Fitting a minibinder to a DUF721 protein

An exposed hydrophobic surface poses a chemical problem: a binder must cover it closely while satisfying the charges and hydrogen-bonding groups around it. Our target, a DUF721 domain-containing protein from Actinomycetota, offers a leucine-rich helix bearing arginines, with another helix and a strand nearby.

Target sequence: MTPWQPDPPPDPGPRRLDESLDRLARGIGGPSATALGGVFTRWAEVVGEQVAAHATPLSLASGKLVVSVDHPTWATELRYLQSVVLGRLDEAVGQGVVRSLEVRVRPR

Starting binder, 89 residues: MKLSKEEEKELKESIPTTISLILRAIYKYSNNPEDYDILIPQATLLIRRLEFLNEMARHNPSLQYNISEVIDDLKEYKEHIKKRKEKKQ

Modelled complex:
Amino acid sequence: MTPWQPDPPPDPGPRRLDESLDRLARGIGGPSATALGGVFTRWAEVVGEQVAAHATPLSLASGKLVVSVDHPTWATELRYLQSVVLGRLDEAVGQGVVRSLEVRVRPR
Amino acid sequence: MKLSKEEEKELKESIPTTISLILRAIYKYSNNPEDYDILIPQATLLIRRLEFLNEMARHNPSLQYNISEVIDDLKEYKEHIKKRKEKKQ
């Protein structure tokens, strides 16, 4: 039995979903499903509510997190703060899970 | 048969994003029965996305198997949530 961690338990439903998600994630050489989920579910905690309202993570692959912003001003802000954001992501989901940000501008 | 570099890149980018969206939907909507009307359609859309990715992976049987497992389990999870919604009525 793997020891429990303090993140919320899986919601009522088959525990098989957590297991199959992790197998899929690891099958493509990526981080665990928990780490992947944390990048997206803890995004507002990492970047703050104001930035999260204008910046949405799109994908994470090979350590590169692609983020969509709705205006070029937010792209400039995220690029300026890249090292801070990466450091907070290391704390939130593990060292080296996200190693770079790629910021794309997509109007709403 | 080999995947193109473009197809391989799309699978490696789209699969982690899809996993994250599944986990985010469960985290955000599964603890409040009022949100089941949001969770169920999102799970349906994510199943469709996985089915698309499964077809993209048609030349990689082990990847297809892993995607198919998630599809089956997410369908079961969605039915479980539907049953809980009916029970709460």

Helices 1 and 3 of the binder form the starting interface. Each design is made from the incumbent, the best so far, and compared with it. Target residues are always marked as such; all others are the binder's. Every structure and binding effect here is computed, not measured.

1. What happens with I19L, L23I, D73E and Y77I? Prediction: a large loss. In the incumbent, I19 and L23 of helix 1 share target L21 and A33, while on helix 3, D73 pairs with target R16 and Y77 covers target P14 and L17. The new design has no reliable pose. Even conservative replacements alter branching and reach, which may matter in a close fit.

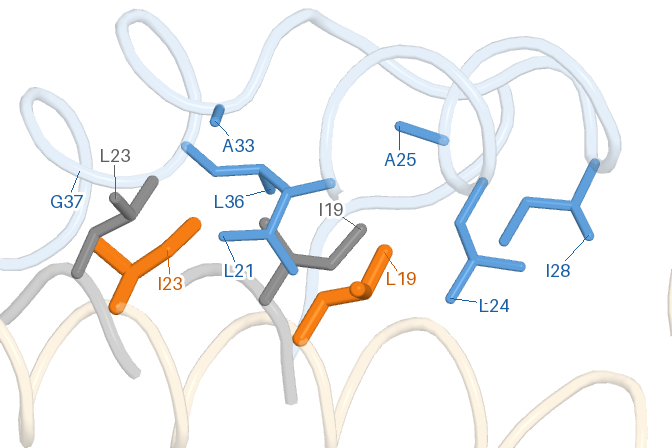
I19L and L23I near target L21, L24 and A33, with old side chains gray, new ones orange and target residues blue. Throughout, dashed lines are the polar contacts of just the one model drawn; the text counts only contacts that most of the models share.

2. How do K12N, I19M, E69M and I81M fare? Prediction: no real change, so the incumbent stays. Flexible M19 keeps target L21, L24 and A25 but lets go of target A33 and L36. M69 gives up a salt bridge to target R23, N12 and M81 make no lasting contact, and I26 picks up target L17 as Y77 leaves it. These shifts may roughly cancel.

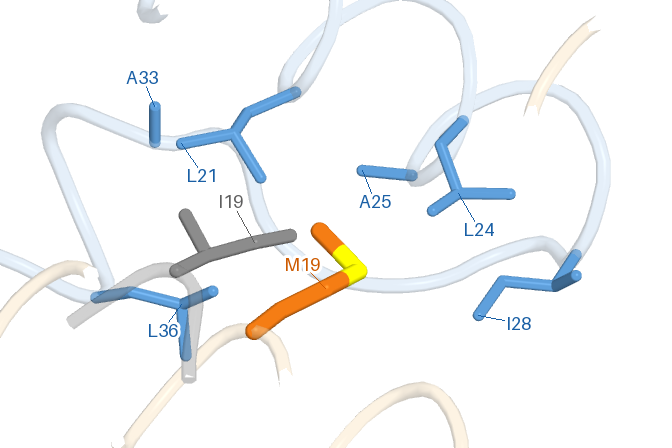
I19M beside target L21, L24, A25 and L36.

3. What do T17E and N66L do? Prediction: the pair is expected to help, and this design becomes the incumbent. N66 on helix 3 touched target L24; L66 also lies against target R23, whose hydrocarbon stem is a reasonable partner for leucine. E17 only brushes the target strand, much as threonine did. The added nonpolar cover is the likelier explanation, though neither replacement is tested alone.

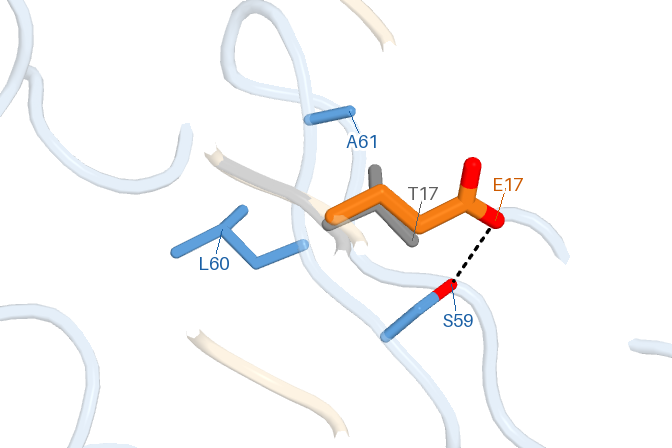
T17E beside target S59, L60 and A61, with the two designs superimposed.

4. What about L21K, I26A, L66K and L74R? Prediction: this design underperforms badly in silico. L66 and L74 were covering target L24 and L17, and no dependable pose remains. The replacements put positive charge near target R23 and R16, so repulsion and lost hydrophobic cover are both plausible causes.

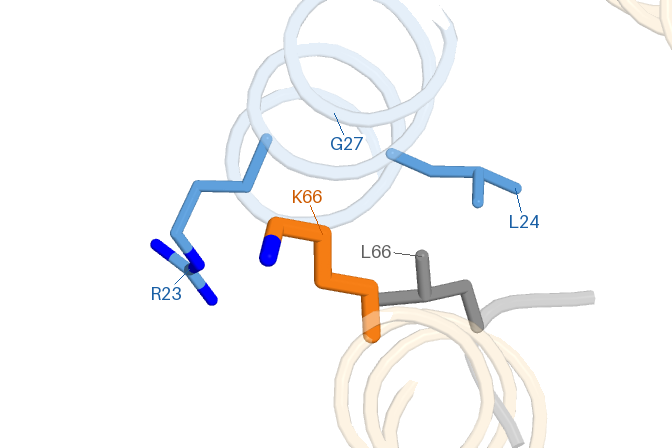
L66K near target R23, L24 and G27.

5. Where do S20H, R24F, E69Y and V70T lead? Prediction: to a large loss. The incumbent's S20 and R24 hydrogen-bond to the backbone of target L60 and P57, and both touch target F40. Phenylalanine cannot supply such a bond, histidine may be too bulky, and T70 brings a hydroxyl to a spot among target leucines. With the pose uncertain, these remain suspicions.

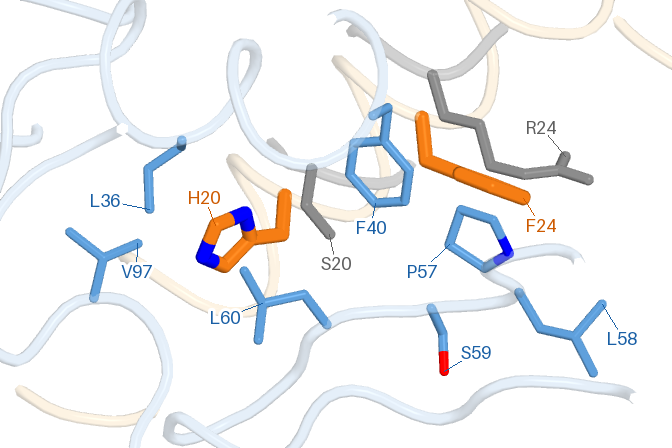
S20H and R24F near target F40, P57, L58 and L60.

6. What is the effect of E17A, L23V, Y27T and E76D? Prediction: the set is expected to hurt. L23 spanned target L21, A33, L36 and G37, whereas V23 reaches only target G37. T27 keeps target T41 but loses target F40, D76 drops the salt bridge to target R16, and A17 remains peripheral. The shorter side chains probably leave the interface underfilled.

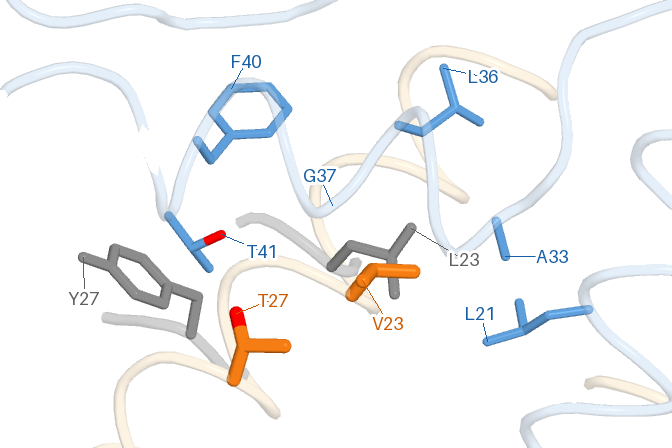
L23V and Y27T facing target L21, L36, G37, F40 and T41.

7. How does the binder take E13V, V70F, D73T and Y77I? Prediction: a steep loss, with no convincing pose. V70 sat against target S20, L21 and L24, where a phenyl ring may not fit. T73 removes the carboxylate that hydrogen-bonded to target S20, and I77 removes the ring over target P14. Any of these could unsettle helix 3.

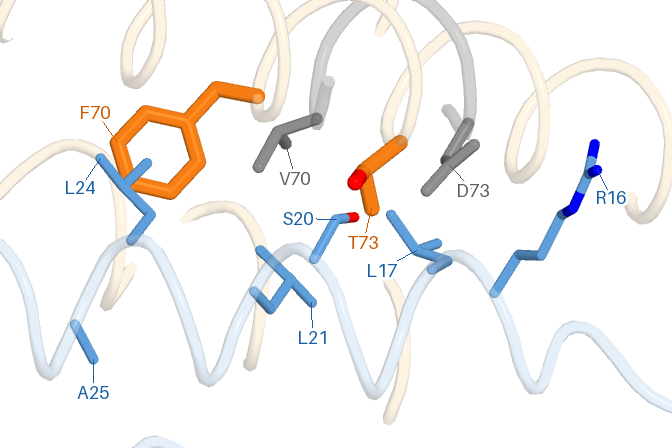
V70F and D73T near target R16, S20, L21 and L24, with the two designs superimposed.

8. What follows from E13L, I15P, P16H and L74R? Prediction: they are expected to hurt severely. I15 and P16 both rested on target I28, and the new design cannot be placed with confidence. Proline at 15 removes a backbone hydrogen-bond donor and may distort helix 1, while R74 again sets a charge where leucine met target L17.

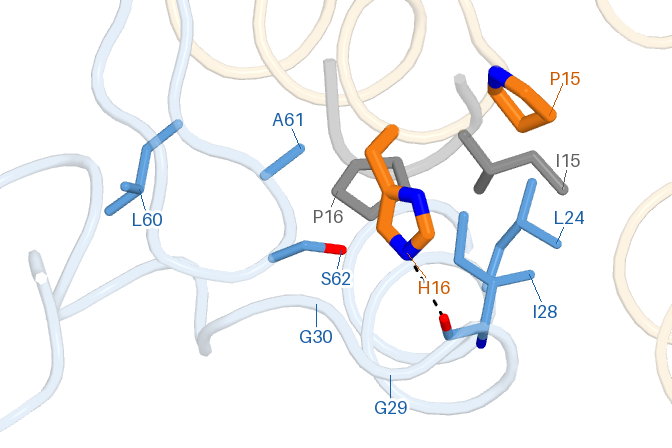
I15P and P16H near target L24, I28 and A61.

9. Do S20T and Y77F make a difference? Prediction: essentially none, and neither is kept. T20 preserves the hydrogen bond to the target L60 backbone and adds packing against target L36 and L60. F77 covers target P14 and L17 just as tyrosine did, suggesting that the ring's hydroxyl is dispensable.

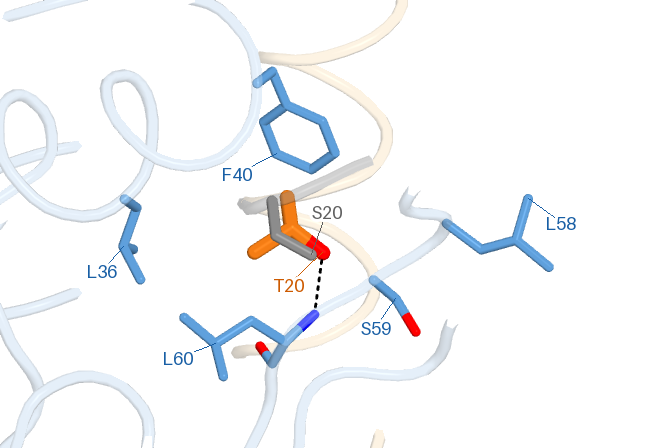
S20T beside target L36, F40 and L60.

10. What comes of E17F, D73N, L74T and E76K? Prediction: a draw, leaving the incumbent in place. N73 retains the hydrogen bond to target S20 and adds one to the target R16 backbone, while F17 settles against target S59. These may offset T74's weaker contact with target L17 and K76's loss of the salt bridge to target R16. Position 73 apparently need not be charged.

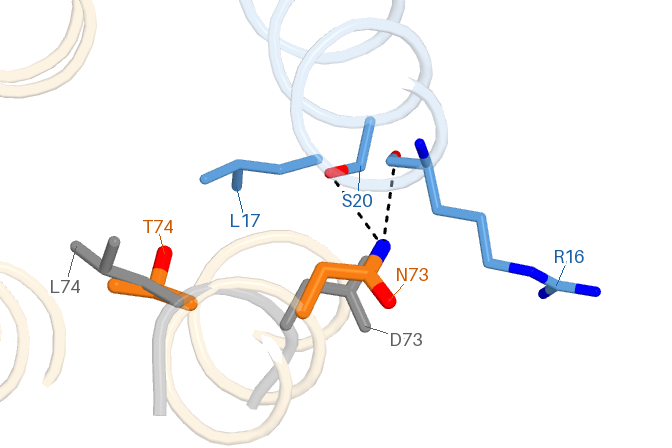
D73N and L74T facing target R16, L17 and S20.

11. And S20T together with V70A? Prediction: level with the incumbent, which stays. T20 again bonds to the target L60 backbone. A70 only grazes the target leucines that valine pressed against, while L63 gains contact with target I28. A smaller residue at 70 seems tolerable, at least in this pairing.

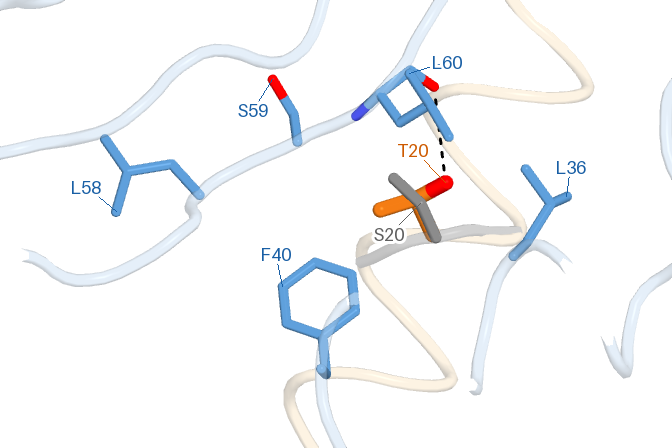
S20T near target F40, S59 and L60.

12. How do S20N, I26L, K28I and D73E compare? Prediction: they underperform by a wide margin in silico. N20 still bonds to the target L60 backbone but leaves target F40. The longer E73 loses the hydrogen bond to target S20, and E76's salt bridge to target R16 disappears. L26 gains a firmer contact with target L17, and I28 has no steady partner. Side-chain length at 20 and 73 may matter as much as polarity.

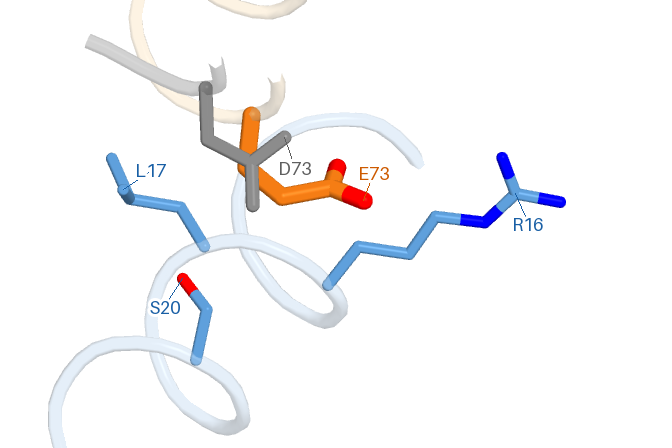
D73E beside target R16, L17 and S20.

13. What do I15L and S20D bring? Prediction: a large loss. L15 keeps target I28 but no longer reaches target L24. D20 loses both target F40 and the bond to the target L60 backbone, and I19 and L23 also shed contacts. A partly buried carboxylate, which cannot donate a hydrogen bond as serine does, could be costly here, though I15L may share responsibility.

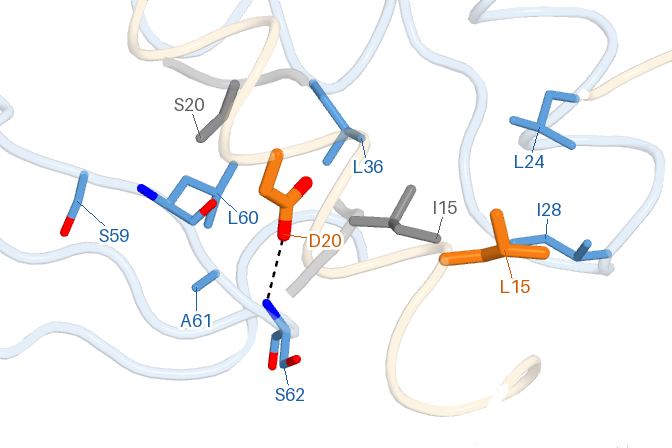
I15L and S20D near target L24, I28 and L60.

14. What happens with P16A, Y27H, P41I and Y77F? Prediction: a large gain, making this the new incumbent. H27 keeps tyrosine's packing on target F40 and T41 and adds a hydrogen bond to the target F40 backbone. A16 faces target A61, where proline faced target I28; K12 now meets target I28, and E13 bonds to target S62. A few contacts lapse, including L23's with target A33. I41 has no steady target contact, and F77 behaves as in design 9. The new hydrogen bonds may explain the gain, as may helices freed of prolines, but no single replacement can take the credit.

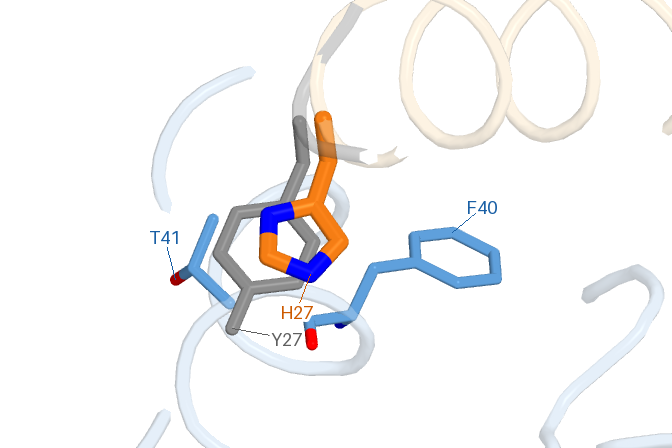
Y27H beside target F40 and T41.

15. What about I19G and L21D? Prediction: both together are expected to hurt greatly. I19 covered target L21, L24 and A25, whereas glycine scarcely reaches target L21. D21 loses a marginal contact with the target strand, and E13, L23 and I67 lose contacts too, although R24 gains a backbone hydrogen bond. Glycine probably leaves a cavity and loosens helix 1.

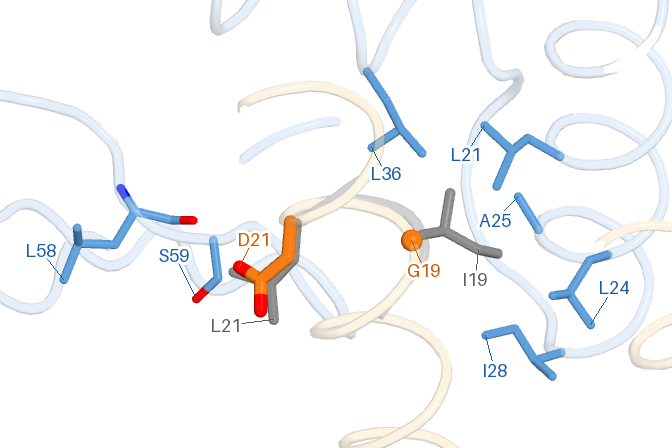
I19G and L21D near target L21, L24, A25 and S59.

16. Do H27N and H80E shift the balance? Prediction: not appreciably, so the incumbent holds. N27 reproduces histidine's packing and its hydrogen bond to the target F40 backbone, suggesting that an amide can substitute for the ring. H80 lay against target D11; E80 puts a like charge there, with no evident net penalty.

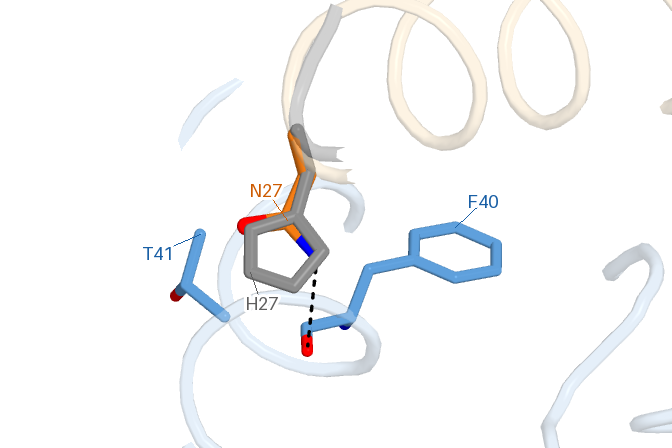
H27N beside target F40 and T41.

17. How do E17G and I67L fare? Prediction: they underperform sharply in silico. G17 skims the target strand much as glutamate did, and L67 still meets target L24. The contacts do not explain the loss, although glycine may destabilize helix 1.

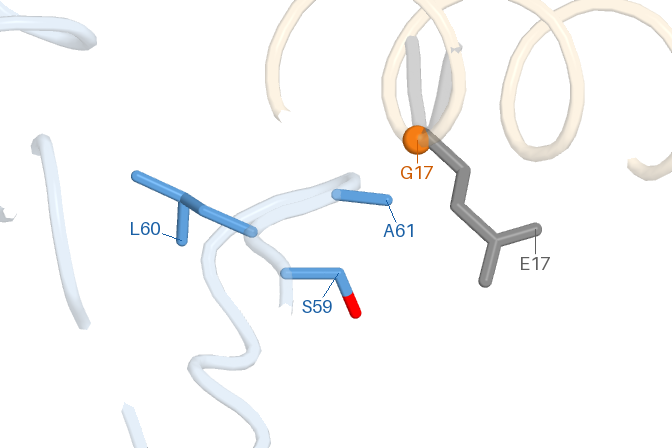
E17G near target S59, L60 and A61.

The best overall is design 14, which carries P16A, T17E, Y27H, P41I, N66L and Y77F. It has a confidently modelled interface and a large predicted gain over the start.

Final binder: MKLSKEEEKELKESIAETISLILRAIHKYSNNPEDYDILIIQATLLIRRLEFLNEMARHNPSLQYLISEVIDDLKEFKEHIKKRKEKKQ

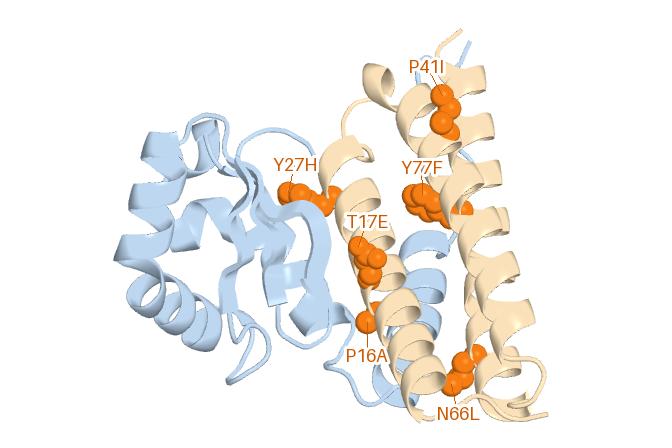
The final complex, with the target pale blue, the binder pale orange and side chains that differ from the start as orange spheres.

So what does this target want? The predictions favor close nonpolar cover of its leucine-rich helix: I15, I19 and L23 from helix 1, and L66, I67, V70 and L74 from helix 3, with an aromatic ring at 77 over target P14 and L17. Methionine at 19, alanine at 70 and threonine at 74 appear tolerable in the combinations tried.

Around that core, they favor well-sized hydrogen-bonding groups: serine or threonine at 20 for the target L60 backbone, arginine at 24 for the target P57 backbone, histidine or asparagine at 27 for the target F40 backbone, and aspartate or asparagine at 73 for target S20. The salt bridges from 69 and 76 look more negotiable.

Because the replacements come in groups, the warnings are tentative. The predictions disfavor glycine or added proline in helix 1, larger or charged residues at 20, branching next to the backbone at 23 or 77, bulk at 70, extra length at 73, and positive charge at 66 or 74.